The surface that this nanobody covers is built from strands and loops, with helices along one side. It offers exposed backbone for hydrogen bonding, several aromatic and aliphatic side chains, and a cluster of charges on the helices. It belongs to a DUF2513 domain-containing protein from Burkholderiales.

Target sequence: MKRDWDTIRSVLEEIEGLGEQQFQGAQYSYGQDTPPDETERVRHLLLLRDAGFIQGVRFDSLGGPGIASPELTWEGHELLDIIRSKTVWTKVKSMAKDKGLELSLDAVKALGKVALDQVIGGIA

Starting nanobody: QVQLVESGGGLVQAGGSLRLSCTASGYIDKFDELAWYRQAPGKERELVAAILRDGTTEYADSVKGRFTISRDNTKNTVSLQMDSLKPEDTAVYYCNAMKKVPGRSFGIGFWGQGTQVTVSS

Residues are numbered sequentially along each chain, not by an antibody scheme. At the start, the binder's CDR3 runs alongside target residues G25 to S29, backbone to backbone, and its R104 forms salt bridges with the target's E14 and E38. The binder's framework meets a second stretch of the target, from V57 to L62.

Each step makes one edit to the working design, meaning the best nanobody so far. All structures and outcomes here come from computational prediction, with nothing measured in an experiment.

## Step 1: Position 52 in CDR2

Changing L to I at position 52 leaves the prediction about where it was. The leucine only grazes the target's L62, and the isoleucine, which branches closer to the backbone, finds no lasting partner. The binder's Y37 also loses touch with the target's S61. Neither contact seems to matter much, and the starting nanobody remains the working design.

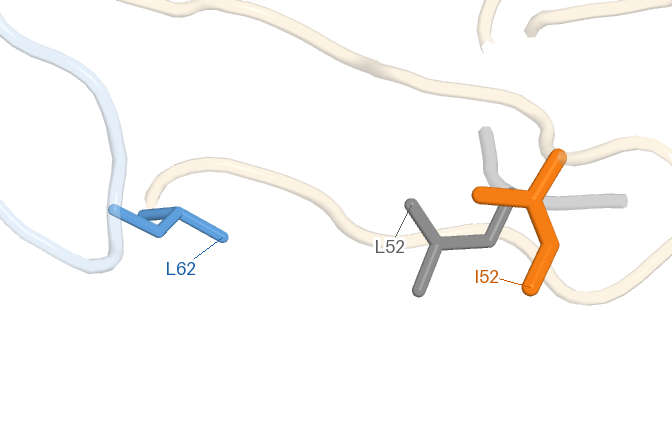
L to I at position 52 beside the target's L62, with the old side chain in gray, the new one in orange and target residues in blue. Each close-up shows one of several predicted models, with close polar atoms joined by dashes; the discussion ignores those that don't recur across predictions.

## Step 2: Position 105 in CDR3

With S to A at position 105, the design comes out ahead in the prediction. The serine makes backbone hydrogen bonds to the target's S29 and E38, rests against E38, and bonds to it through its hydroxyl as well. Alanine keeps everything except the hydroxyl bond. Elsewhere, binder Y37 parts from target S61, and binder R45 from target V57.

A polar group must shed water to form a hydrogen bond at an interface, and this hydroxyl may not repay that cost. A105 is carried forward.

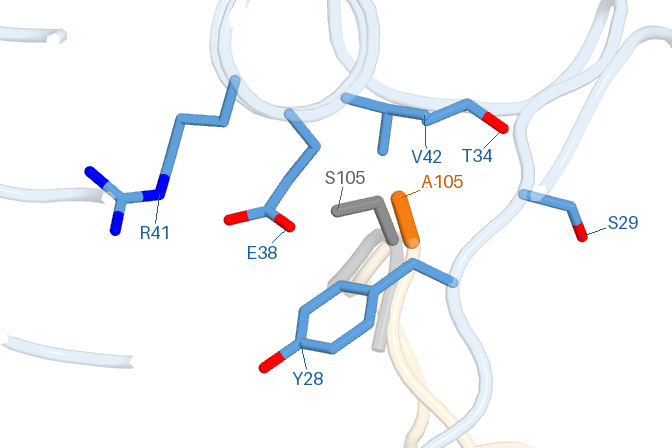
S to A at position 105, among the target's Y28, S29, T34, E38, R41 and V42.

## Step 3: Position 96 in CDR3

The predicted effect of N to P at position 96 is negative. The asparagine hydrogen-bonds to the target's Q27, whereas proline makes no consistent contact. Further along the loop, the binder's F106 and I108 both come away from the target's F23.

New contacts appear, from binder R45, M98 and K100 to target V57, Q27 and S29 respectively, but they do not compensate. Proline probably costs both a useful polar bond and some of the loop's shape. The working design keeps N96.

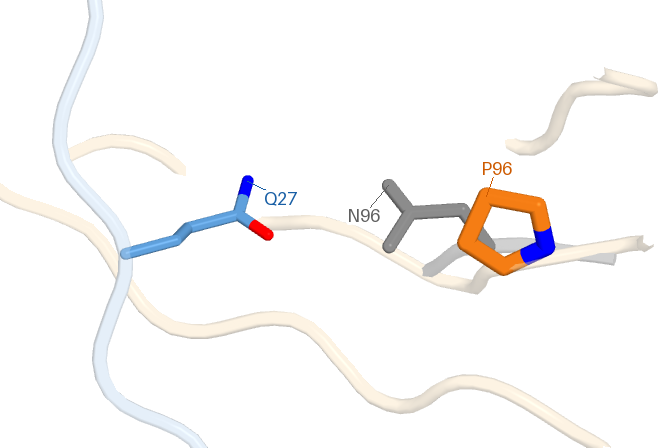
N to P at position 96, shown with the target's Q27.

## Step 4: Position 109 in CDR3

After G to H at position 109, the design scores far below the working design. The glycine shares a backbone hydrogen bond with the target's G25. With histidine, the nanobody cannot be placed reliably on the target, so there are no new contacts to interpret. A likely reason is that the two backbones approach too closely to admit a bulky ring. G109 stays.

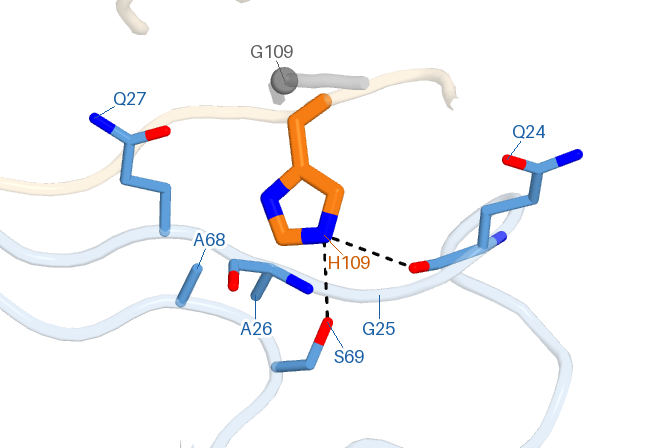
G to H at position 109, with the target's Q24, G25, A26, Q27, A68 and S69.

## Step 5: Position 103 in CDR3

The edit G to S at position 103 makes no appreciable difference to the prediction. Both residues brush the target's P35 and E38 only lightly. This part of the loop appears to have room for a small side chain but little to offer it, so the edit is not adopted.

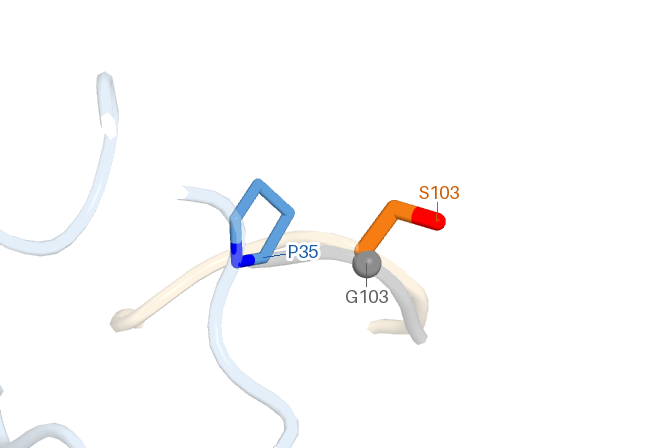
G to S at position 103, near the target's P35.

## Step 6: Position 58 in CDR2

The modelled interface deteriorates with E to W at position 58. The glutamate lies against the target's L62, and so does the tryptophan. A large aromatic ring might seem a natural partner for leucine, but it reaches no additional target residue. The contacts do not explain the decline, and the binder retains E58.

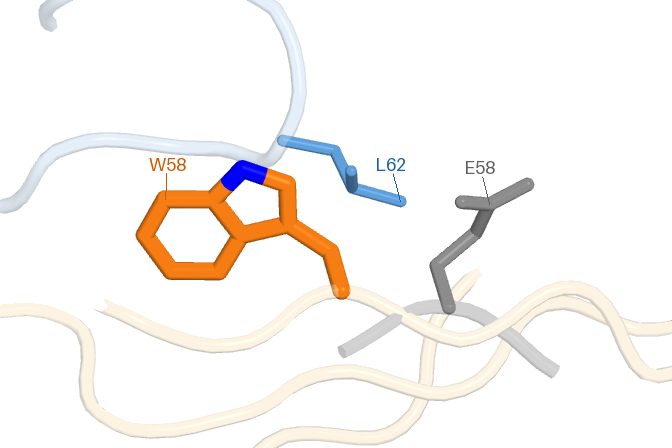
E to W at position 58, next to the target's L62.

## Step 7: Position 107 in CDR3

G to P at position 107 comes out far behind in the prediction. The glycine's backbone hydrogen-bonds to that of the target's Q27. Proline, which has a constrained backbone and no amide hydrogen, loses this bond and merely skims target G25 and Q27.

The binder's R104 also loses its salt bridges to target E14 and E38 and its packing against E38, although binder I108 gains contact with target G25. This suggests that disturbing the backbone pairing displaces other parts of the loop too. The edit is dropped.

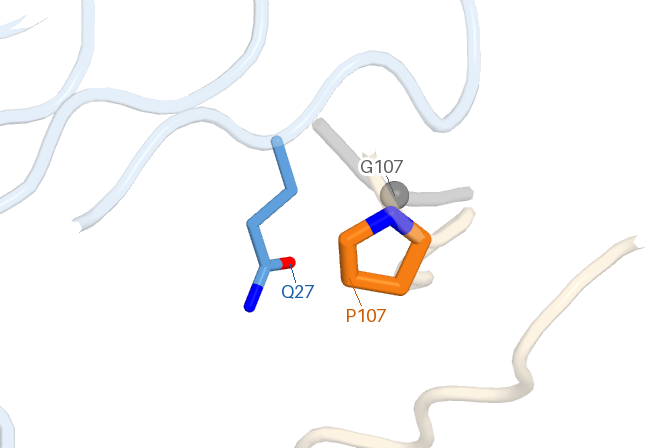
G to P at position 107, alongside the target's Q27.

## Step 8: Position 106 in CDR3

Changing F to D at position 106 has a negative predicted effect. The phenylalanine nestles among the target's F23, A26 and Y28, a largely nonpolar patch suited to an aromatic ring. Aspartate keeps only Y28 and brings a negative charge near the target's acidic E14 and E38.

The salt bridge from binder R104 to target E38 also breaks, while binder M98 gains contact with target Q27. Lost hydrophobic packing and charge repulsion probably both contribute. F106 remains.

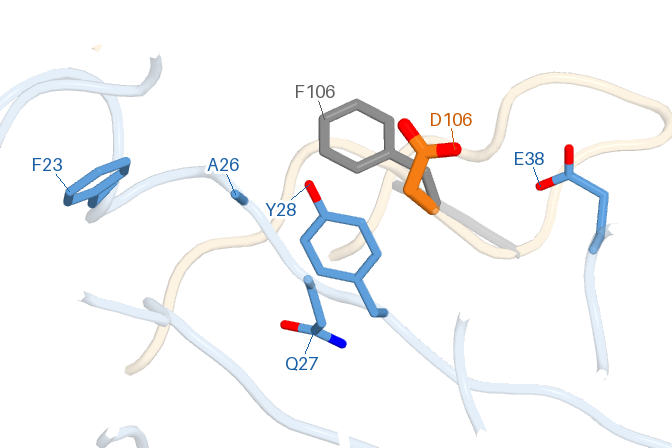
F to D at position 106, with the target's F23, A26, Q27, Y28 and E38.

## Step 9: Another edit at position 103

With G to N at position 103, the design scores about level with the working design. Like glycine and serine, asparagine has only glancing contact with the target's P35 and E38. The binder's R45 regains its contact with target V57, to no evident benefit. The position seems indifferent to modest polar side chains, and the glycine is kept.

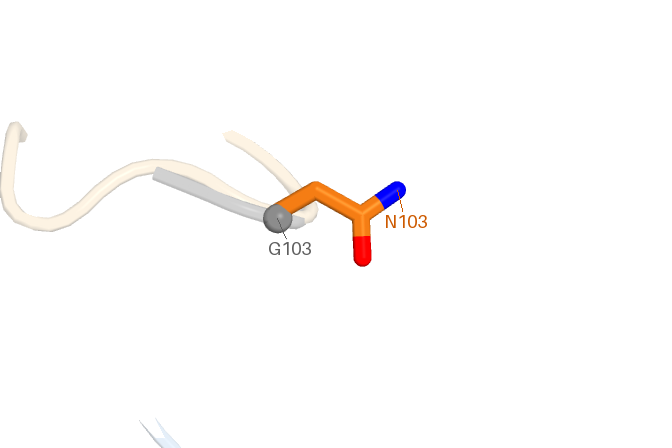
G to N at position 103, with no target residue close enough to be drawn.

## Step 10: Position 98 in CDR3

The modelled interface improves with M to L at position 98. The methionine hardly reaches the target's Q27, whereas leucine settles against it. The binder's W111, already hydrogen-bonded to Q27, now lies against that residue as well.

Leucine is branched and less flexible than methionine, so it may form a firmer wall around the glutamine. Even a polar target residue has nonpolar carbons that a binder can cover. L98 joins A105 in the working design.

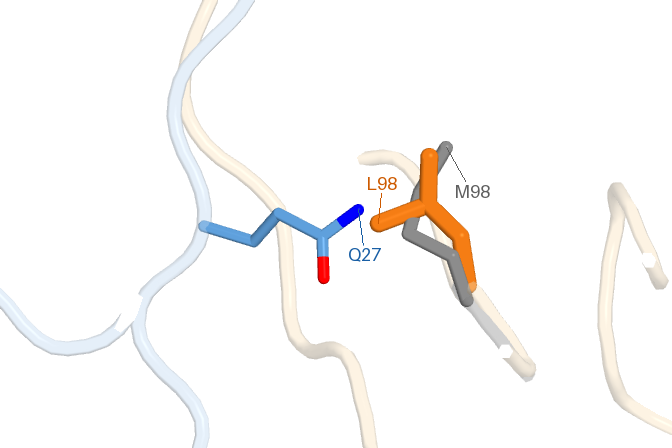
M to L at position 98, beside the target's Q27.

## Step 11: Another edit at position 105

A to K at position 105 scores below the working design. Lysine still touches the target's E38, but alanine's backbone hydrogen bonds to target S29 and E38 are gone, and the new positive charge lies near the target's R41. The binder's R104 loses its salt bridges and its packing against E38, which a new contact from binder F106 to target L18 does not offset.

A nearby glutamate is therefore not enough to make lysine welcome. Taken together, serine, alanine and lysine suggest that this site prefers a small, nonpolar side chain that lets the backbone come close. A105 is retained.

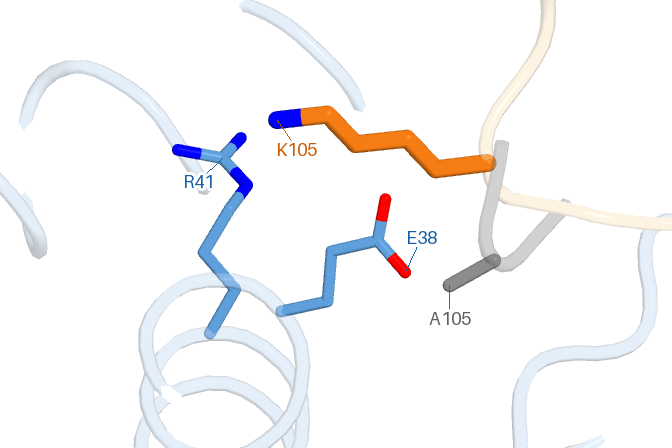
A to K at position 105 with the target's E38 and R41, the old binder laid onto the new pose.

## Step 12: Position 30 in CDR1

The predicted effect of K to S at position 30 is neutral. Neither residue makes sustained contact with the target, so removing the charge presumably changes little at the interface. The working design keeps K30.

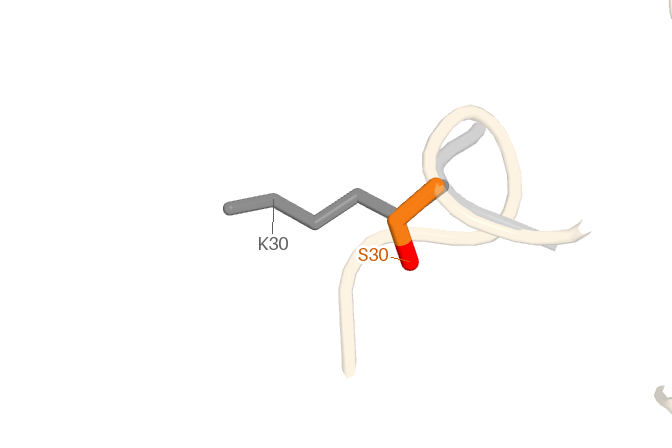
K to S at position 30, with no target residue near enough to appear.

## Step 13: Position 57 in CDR2

After T to L at position 57, the prediction is essentially unchanged. The threonine has no regular partner on the target, and leucine acquires none. Added hydrophobic surface seems to earn nothing without something to cover, and the edit is left out.

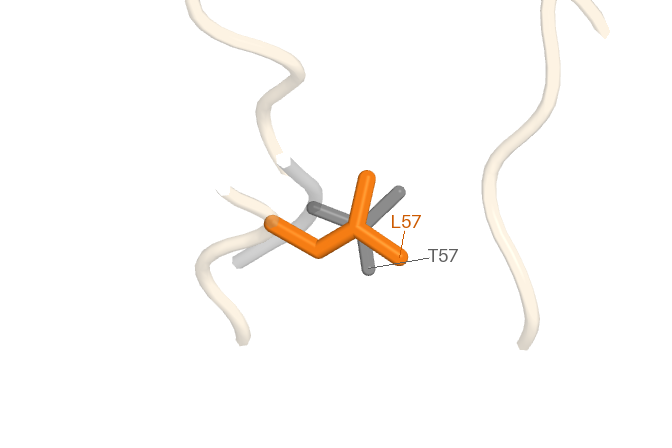
T to L at position 57, with no target residue within drawing range.

## Step 14: Position 101 in CDR3

V to E at position 101 comes out roughly even with the working design. Although it belongs to CDR3, this position does not engage the target as either valine or glutamate. That probably explains why such a large change in chemistry is tolerated. V101 stays.

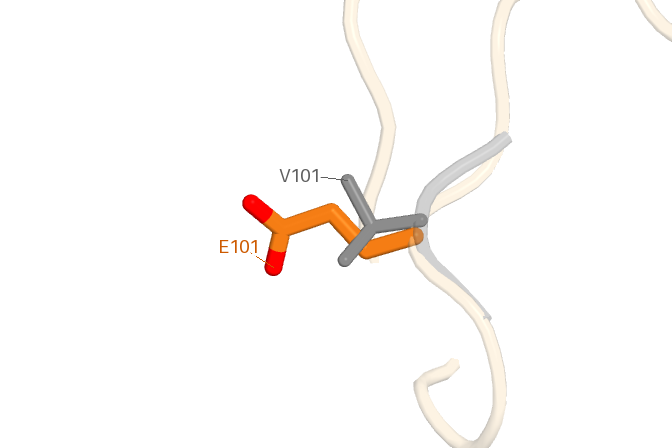
V to E at position 101, too far from the target for any of its residues to be shown.

## Step 15: Another edit at position 107

With G to A at position 107, the design falls behind in the prediction. Alanine preserves the backbone hydrogen bond to the target's Q27, so the contacts alone do not account for the result. Since proline does even more harm here, the position may need glycine's small size or its freedom of backbone angles. The glycine is kept.

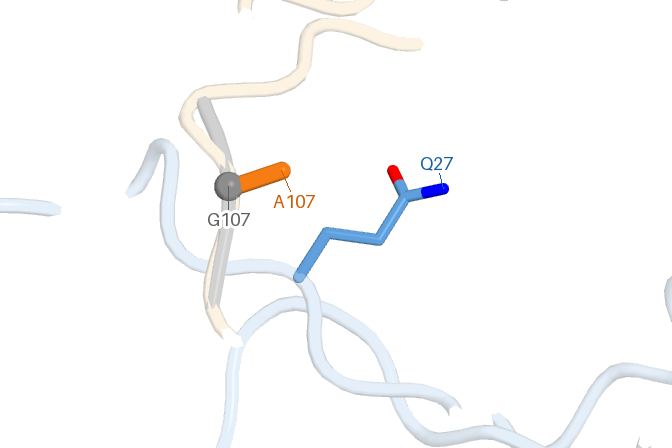
G to A at position 107, shown with the target's Q27.

## The resulting design

The best design carries S to A at position 105 and M to L at position 98. It comes out far ahead of the starting nanobody in the prediction, and its interface is modelled with confidence.

Final nanobody: QVQLVESGGGLVQAGGSLRLSCTASGYIDKFDELAWYRQAPGKERELVAAILRDGTTEYADSVKGRFTISRDNTKNTVSLQMDSLKPEDTAVYYCNALKKVPGRAFGIGFWGQGTQVTVSS

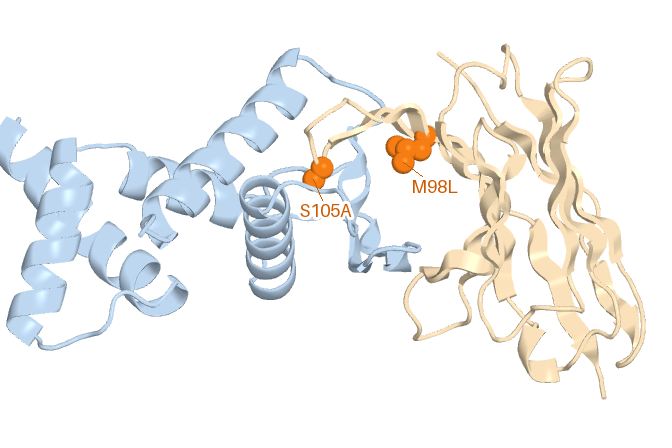
The whole final complex, with the target in pale blue, the binder in pale orange and the edited side chains, L98 and A105, as orange spheres.

## What this target wants from a binder

The predictions favor a CDR3 that lies close along target G25 to S29, held by backbone hydrogen bonds from binder positions 105, 107 and 109. These positions do best with very small residues: alanine at 105 and glycine at the other two. Between them, position 106 favors an aromatic ring over an acid against the target's F23, A26 and Y28.

Around the target's Q27, the favored arrangement combines hydrogen bonds from binder N96 and W111 with a branched, nonpolar leucine at 98. The best design also keeps binder R104 paired with target E14 and E38, binder I108 against target F23, and framework residues Y37, E44, R45 and L47 along target R58 to L62. These residues and W111 are never edited, so their importance is inferred from contacts alone.

The predictions disfavor proline at 96 or 107, even a methyl group at 107, histidine at 109, lysine at 105, aspartate at 106 and tryptophan at 58. The edits tried at binder positions 30, 52, 57, 101 and 103, which have little or no target contact, make little difference. The predicted gains come from modest edits that refine the fit at the interface while leaving the backbone pairing intact.